Scientist: How does a nanobody grip a helical surface where greasy side chains lie beside exposed carboxylates and amides? It has to cover the former without stranding the latter. The target is a phage gp6-like head-tail connector protein from Alphaproteobacteria.

Target: MPLVSLETLKFRGKIDYTEAQLAVLLADAEAIVIDYLKRPDHGWTESTVPGEVRAAIVRVAVLMLDQTTSDKPVQFLDEGVVALLERHRDPALR

Starting nanobody: QVQLQESGGGLVQAGGSLRLSCAASGSVTRFIRAGWYRQAPGKQREFVAISLSGGTFYAGSVKGRFTISRDNAKNTVYLQMNSLEPEDTAVYYCNVLDRSGVYWGQGTQVTVSA

Computed backbone of the complex, before any changes:
Amino acid sequence: MPLVSLETLKFRGKIDYTEAQLAVLLADAEAIVIDYLKRPDHGWTESTVPGEVRAAIVRVAVLMLDQTTSDKPVQFLDEGVVALLERHRDPALR
Amino acid sequence: QVQLQESGGGLVQAGGSLRLSCAASGSVTRFIRAGWYRQAPGKQREFVAISLSGGTFYAGSVKGRFTISRDNAKNTVYLQMNSLEPEDTAVYYCNVLDRSGVYWGQGTQVTVSA
């Protein structure tokens, strides 16, 4: 189950892609964030995911959309994304 | 329509290497995004590697051991897997996004024995 709906992504930006294409990019963004947090078994749903995690997923997804039309290098886990996620990282990861 | 054909899977001992290929045929346009996912028995599908025009990203569990690459002339995406561990055992799926749509491979089995 996705943690962020496609409607959230469509609402946040200008997008010239189908729902299927957006779903792939959104799934990538979620996977990157969850991997960063080291929480593969988080148990969250769209309704229970922390607001900071949701915001980070949206931000990474938007950065990915920009990359589909740009060759400029981009860091998906930028300072803004990392700041949103700081309170949710597993402390055992240092 | 685009068809993806994965190859290169198989059985390998721990410490070994495999190179997966994902060849696209049909009405292929330039890949916007290429990626590899994997699913082990009883586990959720997990991302392995993603390639966009601006860069690549790897799951932490494979970073430094796996490399995604492309050969645009052959419309092929590769996953070079080195220093394989039993925990890498899974069905590996390639996924390609181009201007026309989203395409998935059928999956190729990778089995790493101790």
């Amino acid at each position: 189950m996705p943690l962020v709906s496609l409607e959230t992504l469509k609402f946040r930006g200008k997008i010239d892609y189908t729902e299927a294409q957006l779903a792939v990019l959104l799934a990538d963004a979620e996977a990157i964030v969850i991997d960063y947090l080291k929480r593969p078994d988080h148990g969250w749903t769209e309704s229970t995911v922390p607001g900071e995690v949701r915001a980070a997923i949206v931000r990474v997804a938007v950065l990915m959309l920009d990359q589909t039309t740009s060759d400029k290098p981009v860091q998906f886990l930028d300072e803004g994304v990392v700041a949103l996620l700081e309170r949710h990282r597993d402390p055992a990861l240092r | 329509q685009v068809q993806l054909q994965e190859s290169g899977g198989g059985l390998v001992q721990a410490g070994g290497s495999l190179r997966l290929s994902c060849a696209a045929s049909g009405s292929v346009t330039r890949f916007i995004r290429a990626g590899w996912y994997r699913q082990a028995p009883g586990k959720q599908r997990e991302f392995v590697a993603i390639s966009l025009s601006g860069g690549t990203f790897y799951a932490g569990s494979v970073k430094g051991r796996f490399t995604i690459s492309r050969d645009n002339a052959k419309n092929t995406v590769y996953l070079q897997m080195n220093s394989l561990e039993p925990e890498d055992t899974a069905v590996y799926y390639c996924n390609v996004l181009d201007r026309s749509g989203v395409y998935w491979g059928q999956g190729t089995q990778v089995t790493v024995s101790a």

Colleague: All the structures and binding changes here are computed predictions, with nothing measured. Numbering runs sequentially along each chain, without an antibody scheme. Each round mutates the best nanobody so far, the template, and is compared with it.

Scientist: What happens with Ile50Tyr and Arg99His?

Colleague: Predicted affinity falls sharply. Ile50 in CDR2 rests against target Asp28, while Arg99 in CDR3 only grazes target Gln21. The variant cannot be placed reliably, so its contacts are unknown. A tyrosine ring may crowd the site, though the two mutations cannot be separated.

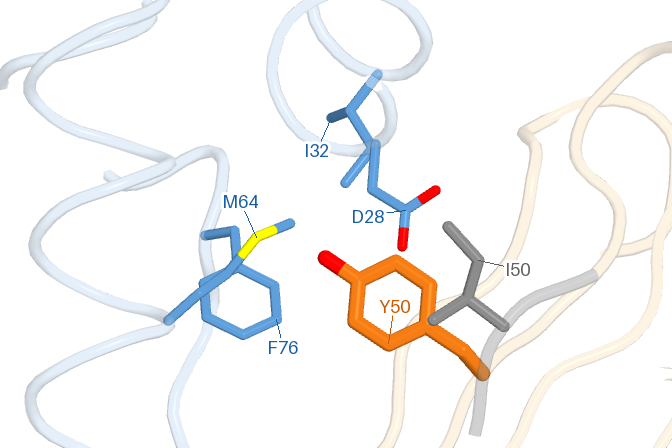
Ile50Tyr near target Asp28, Ile32, Met64 and Phe76, with the old side chain gray, the new one orange and target residues blue. Each close-up shows one of several predicted models, with close polar atoms joined by dashes; the text counts only contacts that most of the models share.

Scientist: And Ile32Tyr with Leu97Ile?

Colleague: That pair is predicted to bind worse. The binder's Ile32, in CDR1, lies against target Tyr17 and Thr68, and Leu97, in CDR3, against target Gln21 and Val24. No dependable pose emerges, but added bulk or a shifted branch point could spoil those fits.

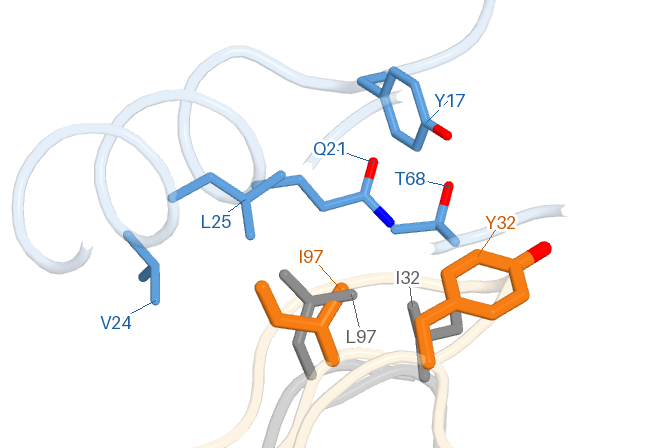
Leu97Ile and Ile32Tyr near target Tyr17, Gln21, Val24 and Thr68.

Scientist: What about Leu52Val and Ser53Asp, both in CDR2?

Colleague: The predicted effect is negative, and the pose moves. Leu52 reaches target Met64 and Phe76, whereas the shorter valine keeps only Phe76. Ser53 hydrogen-bonds to the backbone of target Gln67 and Ser70, but aspartate merely brushes Gln67. Either loss could matter.

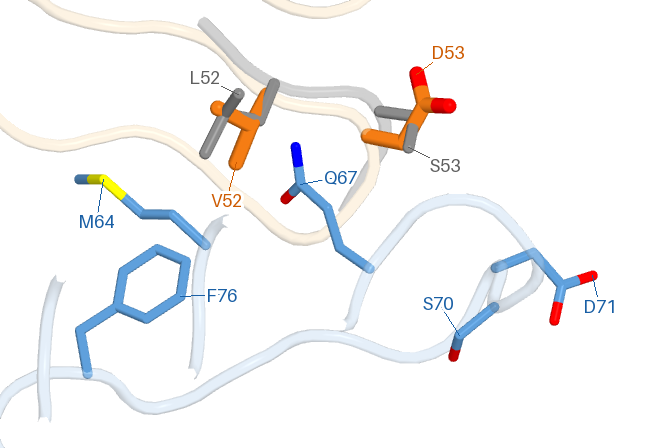
Ser53Asp and Leu52Val near target Met64, Gln67, Ser70 and Phe76.

Scientist: How do Phe57Tyr and Asp98Asn fare?

Colleague: Predicted affinity falls. Phe57 in CDR2 touches target Ile32 and Leu77, a greasy spot that may not welcome a hydroxyl. Asp98 in CDR3 bonds to target Gln21 through its backbone, which asparagine could also do. The new pose is too uncertain to settle the cause.

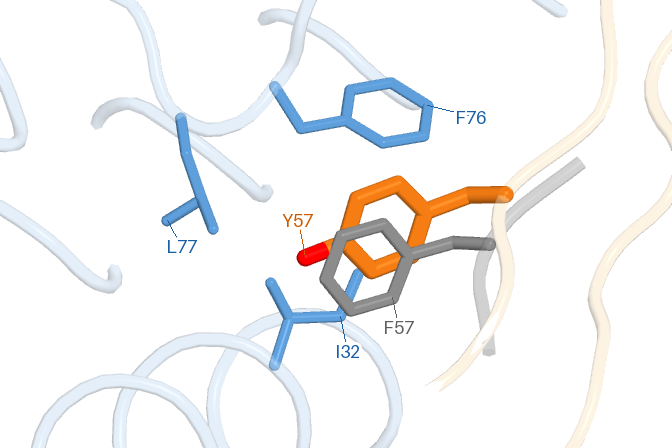
Phe57Tyr near target Ile32, Phe76 and Leu77.

Scientist: Suppose the round combines Ile50Arg and Phe57Ile.

Colleague: The variant is predicted to bind much worse, with no trustworthy placement. Arginine might seem a natural partner for target Asp28, but the binder's Arg33 and Tyr37 already engage that carboxylate. A long, charged chain may have no room there, and the ring at 57 is lost too.

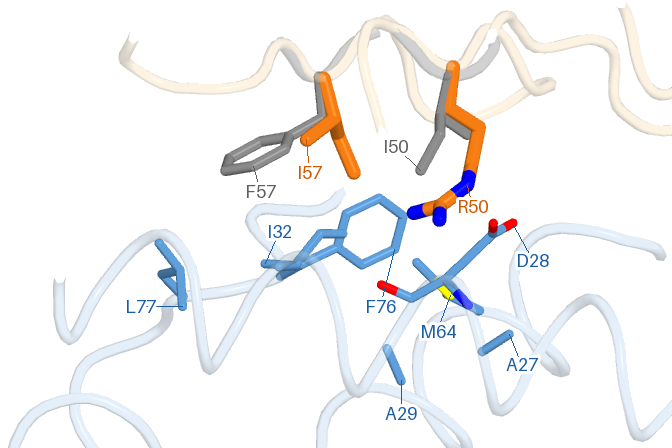
Phe57Ile and Ile50Arg, overlaid on the template's pose, near target Asp28, Ile32, Met64 and Phe76.

Scientist: What of Ile50Pro, Phe57Trp, Ala59Gly and Leu97Tyr together?

Colleague: The predicted effect is strongly negative, and the binding mode is unresolved. Proline can disrupt a strand, larger rings replace two contact residues, and Ala59, at the edge of target Asp35, loses its methyl. No one mutation can be blamed.

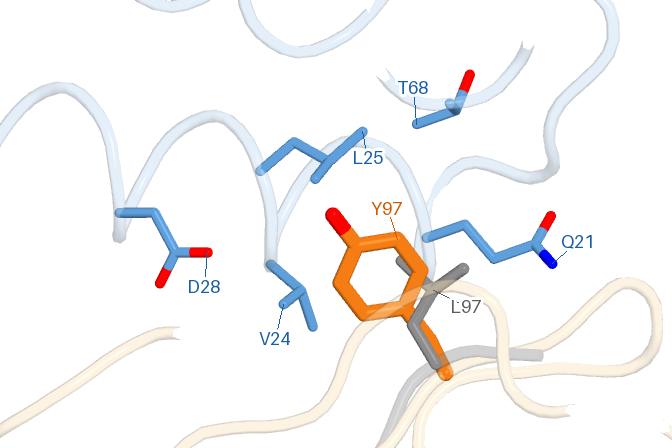
Leu97Tyr, overlaid on the template's pose, near target Gln21, Val24, Leu25 and Asp28.

Scientist: And Ile50Tyr paired with Gly54Ser?

Colleague: Predicted affinity falls steeply, again without a reliable pose. Gly54 in CDR2 skims the target from Gln67 to Val74, where even a small side chain might intrude. Still, Ile50Tyr has now accompanied two large drops, making it the likelier suspect.

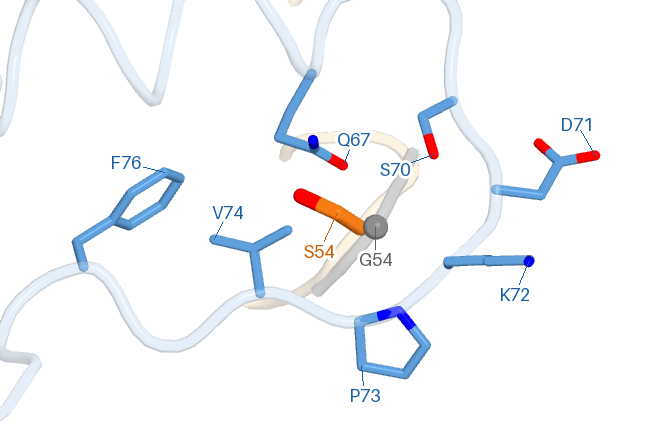
Gly54Ser near target Gln67, Ser70, Lys72, Pro73 and Val74.

Scientist: What do Arg33Lys and Leu97Pro do?

Colleague: They are predicted to weaken binding greatly. Arg33 in CDR1 lies along target Val24 and forms a salt bridge with target Asp28. Lysine keeps the charge but lacks the flat, multi-donor guanidinium, while proline at 97 constrains the backbone. With the complex unresolved, either could be responsible.

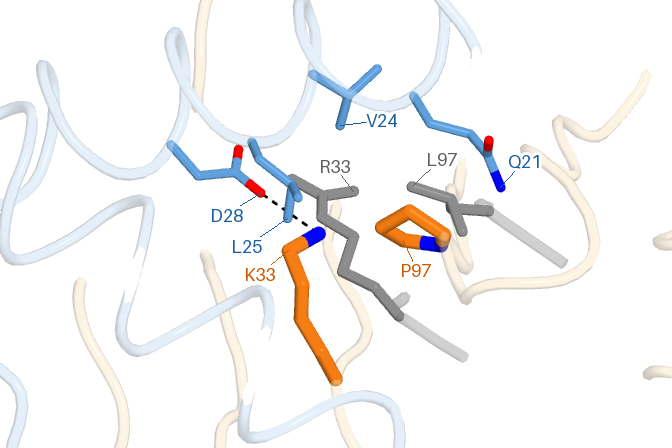
Arg33Lys and Leu97Pro near target Gln21, Val24, Leu25 and Asp28.

Scientist: How about Arg33Ile with Gly101Pro?

Colleague: There is a large fall in predicted affinity, and no credible pose. Isoleucine cannot form the salt bridge to target Asp28. Gly101 scarcely meets target Gln21, though proline there could reshape CDR3.

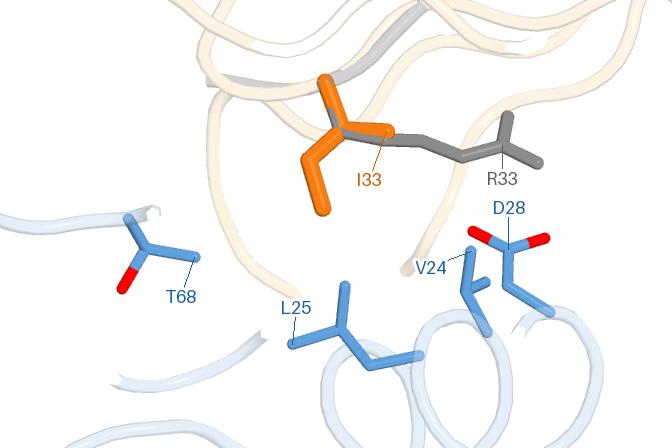
Arg33Ile, overlaid on the template's pose, near target Val24, Leu25 and Asp28.

Scientist: What comes of Arg99Lys and Ser100Gly?

Colleague: This variant is predicted to bind worse. Lysine grazes target Gln21 just as arginine does, and glycine gives up serine's faint contact with it. Such small differences hardly explain the drop, although a floppier CDR3 might.

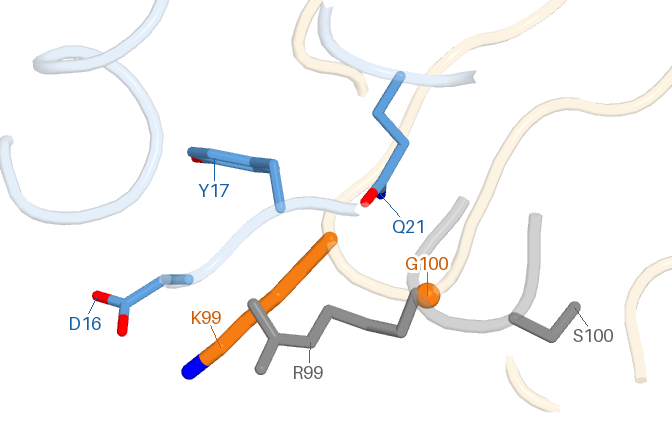
Arg99Lys and Ser100Gly near target Asp16, Tyr17 and Gln21.

Scientist: And Arg33Leu with Ala59Val?

Colleague: The predicted effect is heavily negative, and the placement is uncertain. Leucine might cover target Val24, but it offers target Asp28 no charge. Valine also adds bulk beside target Asp35, so the lost salt bridge is only the likelier explanation.

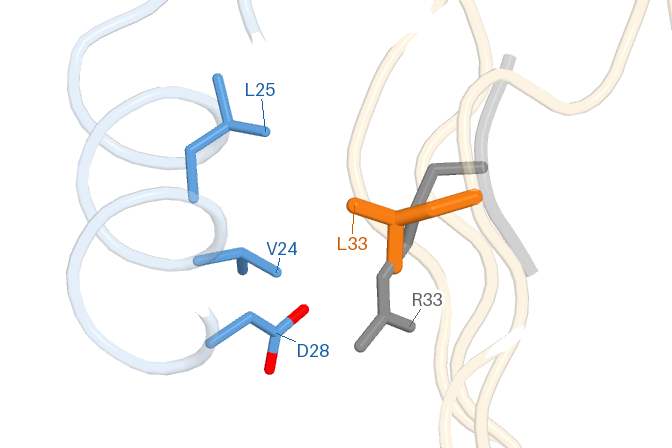
Arg33Leu near target Val24, Leu25 and Asp28.

Scientist: What if Arg33Leu comes with Ser53Ile?

Colleague: Predicted affinity falls, and no clear pose forms. Neither new side chain can make the polar contacts of the old ones, to target Asp28 and the backbone of target Gln67 and Ser70. The contacts do not explain why this drop is smaller than the previous one.

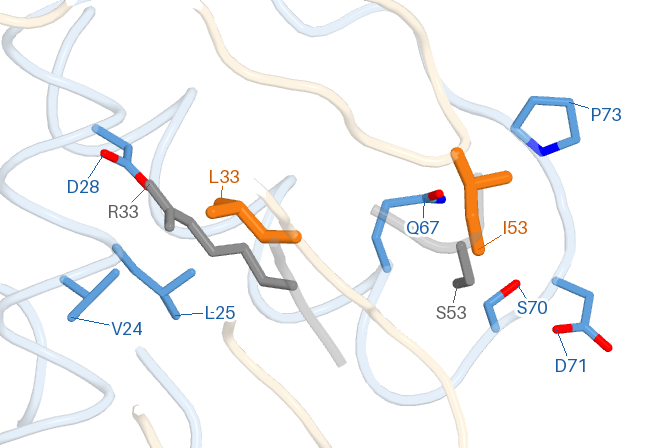
Ser53Ile and Arg33Leu near target Val24, Asp28, Gln67 and Ser70.

Scientist: What happens with Ile32Glu and Arg99Lys?

Colleague: Predicted affinity rises, and this becomes the template. Glu32 trades isoleucine's nonpolar contacts with target Tyr17 and Thr68 for a hydrogen bond to Tyr17, whose hydroxyl is a good partner for a carboxylate. Leu97 now reaches that tyrosine too. Lys99 still only grazes target Gln21, so glutamate is the more plausible contributor, though it is not isolated.

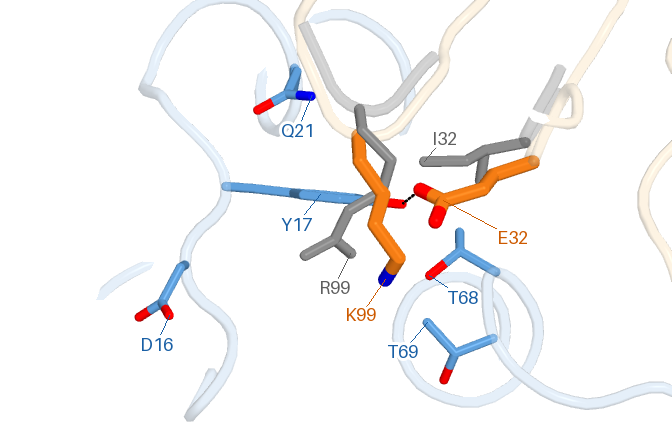
Ile32Glu and Arg99Lys near target Tyr17, Gln21 and Thr68.

Scientist: From there, what about Tyr58Lys and Asp98Ala?

Colleague: Predicted affinity is essentially unchanged, so the template stays. Position 58 in CDR2 loses a marginal contact with target Asp35. Ala98 keeps the backbone hydrogen bond to target Gln21, suggesting that this bond needs no aspartate. Lys99 adds its own backbone bond to Gln21, and Glu32 settles against target Tyr17, without net benefit.

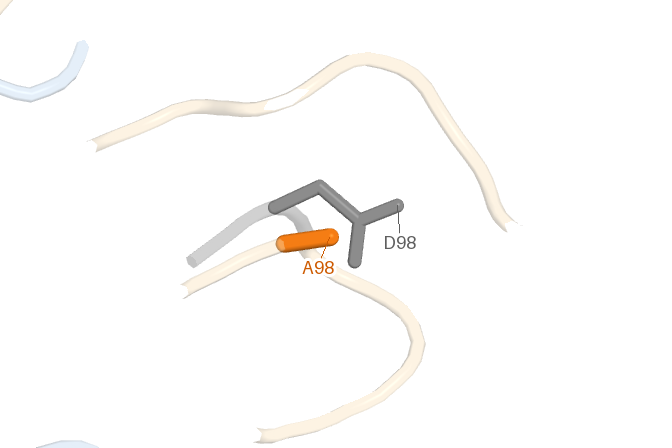
Asp98Ala, with no target residue near enough to be drawn.

Scientist: How do Gly55Ser and Phe57Leu fare?

Colleague: They are predicted to bind better, and both carry forward. Gly55 in CDR2 has no lasting contact, but serine hydrogen-bonds to target Gln67 and the backbone of target Val74 while touching target Phe76. A small hydroxyl seems well suited to this partly polar edge. Leu57 keeps the ring's contacts with target Ile32 and Phe76. Leu52 also gains target Gln67, and Lys99 a backbone bond to target Gln21. The new bonds point to serine, but the credit belongs to the pair.

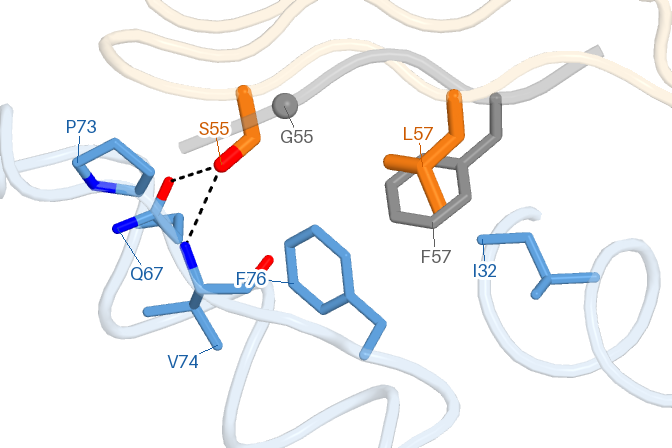
Phe57Leu and Gly55Ser near target Ile32, Gln67, Val74 and Phe76.

Scientist: And Leu52Ile with Ser100Asp?

Colleague: The predicted effect is neutral, and the template is kept. Isoleucine holds target Met64 and Phe76 while exchanging target Gln67 for Thr68, apparently an even trade. Asp100, like serine, remains at the fringe of target Gln21.

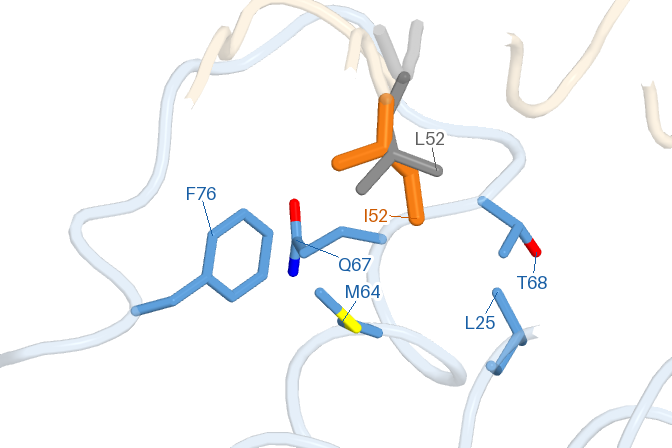
Leu52Ile near target Met64, Gln67, Thr68 and Phe76.

Scientist: What about Ile50Tyr, Leu57Met, Leu97Phe and Ser100Gly?

Colleague: Predicted affinity falls a long way. Tyr50 keeps target Asp28 but leaves target Ile32 for Met64 and Phe76. Met57 adds target Leu77, Phe97 touches the same residues as leucine, and Gly100 loses touch with the target. Nearby, Leu52 gains target Thr68 and Ser53 bonds to the backbone of target Gln67. However, Leu52 loses target Phe76, Ser55 its bond to Gln67, and Lys99 its bond to target Gln21. Tyrosine may be displacing its CDR2 neighbours, which would fit its earlier showings.

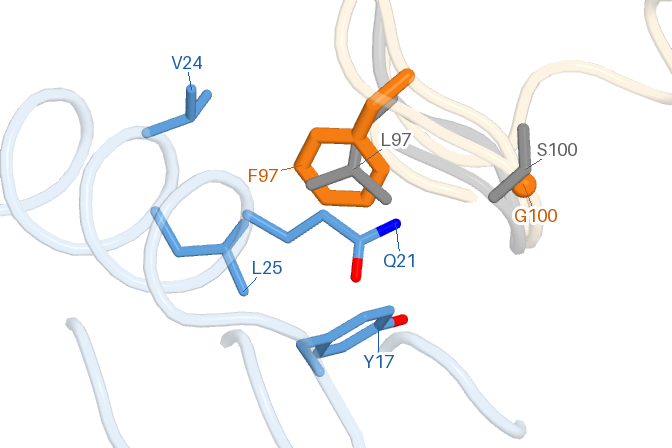
Leu97Phe and Ser100Gly near target Tyr17, Gln21, Val24 and Leu25.

Scientist: What is the result of Leu52Ile, Ser53Gly, Leu57Ala and Ser100Asp?

Colleague: The predicted effect is positive, and all four enter the template. Ile52 touches target Met64, Gln67, Thr68 and Phe76 together. Ser53 has only glancing contacts by this stage, so glycine sacrifices little, and Ala57 keeps target Ile32 while releasing Phe76. Gly54 gains backbone hydrogen bonds with target Gln67 and Ser70, and Ile50 reaches target Met64. Asp100 stays peripheral. Since Leu52Ile and Ser100Asp are neutral as a pair, the trimming at 53, 57 or both probably lets CDR2 seat more closely.

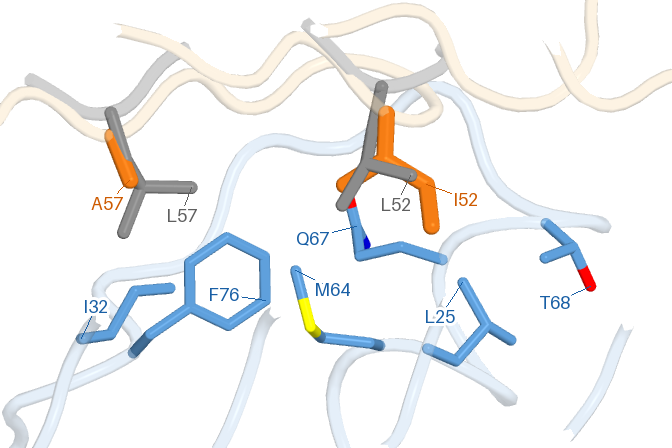
Leu52Ile and Leu57Ala near target Ile32, Met64, Gln67, Thr68 and Phe76.

Scientist: And Tyr58Phe, Leu97Gly, Asp100Tyr and Gly101Phe?

Colleague: That variant is predicted to bind far worse and cannot be positioned with confidence. Glycine removes a side chain spanning target Tyr17, Gln21, Val24 and Leu25. That seems the likeliest cost, since the other three positions have only faint contacts, but two new rings could also distort CDR3.

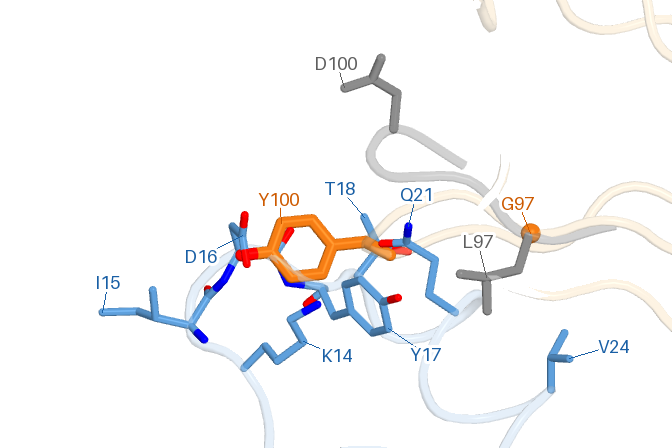
Leu97Gly and Asp100Tyr, overlaid on the template's pose, near target Asp16, Tyr17, Gln21 and Val24.

Scientist: Which design comes out best overall?

Colleague: The one carrying Ile32Glu, Leu52Ile, Ser53Gly, Gly55Ser, Phe57Ala, Arg99Lys and Ser100Asp. It is predicted to bind far better than the starting nanobody, with a confidently modelled interface.

Final nanobody: QVQLQESGGGLVQAGGSLRLSCAASGSVTRFERAGWYRQAPGKQREFVAISIGGSTAYAGSVKGRFTISRDNAKNTVYLQMNSLEPEDTAVYYCNVLDKDGVYWGQGTQVTVSA

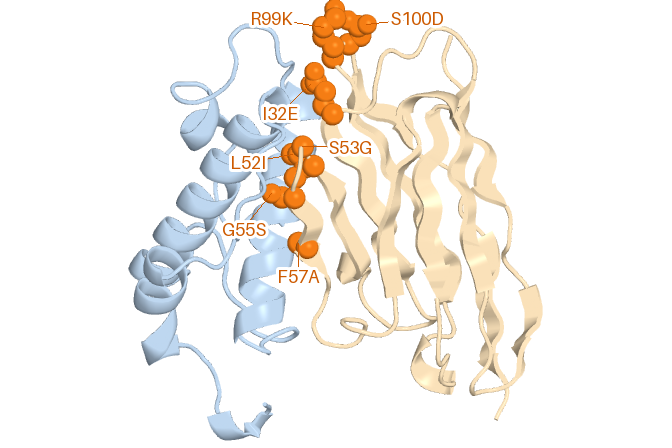
The whole final complex, with the target pale blue, the binder pale orange and side chains that differ from the start as orange spheres.

Scientist: So what does this target want from a binder?

Colleague: The predictions favor Arg33 and Tyr37 meeting target Asp28, with medium aliphatic side chains around them: Ile50 and Ile52 toward target Met64, and Leu97 across target Tyr17, Gln21, Val24 and Leu25. The binder's Phe47 covers target Ala31, Ile32 and Asp35, and its Val102 covers target Ala20, Gln21 and Val24, though Tyr37, Phe47 and Val102 are never varied.

They also favor Glu32 as an acceptor for target Tyr17, and a compact CDR2, with glycines at 53 and 54, serine at 55 and alanine at 57, that bonds to target Gln67, Ser70 and Val74. Backbone bonds from binder positions 60, to target Asp35, and 98 and 99, to target Gln21, complete the interface.

They disfavor replacing Arg33, Ile50 or Leu97, especially with tyrosine at 50, and putting aspartate or isoleucine at 53. Every round changes several residues, so these preferences are inferred from combinations.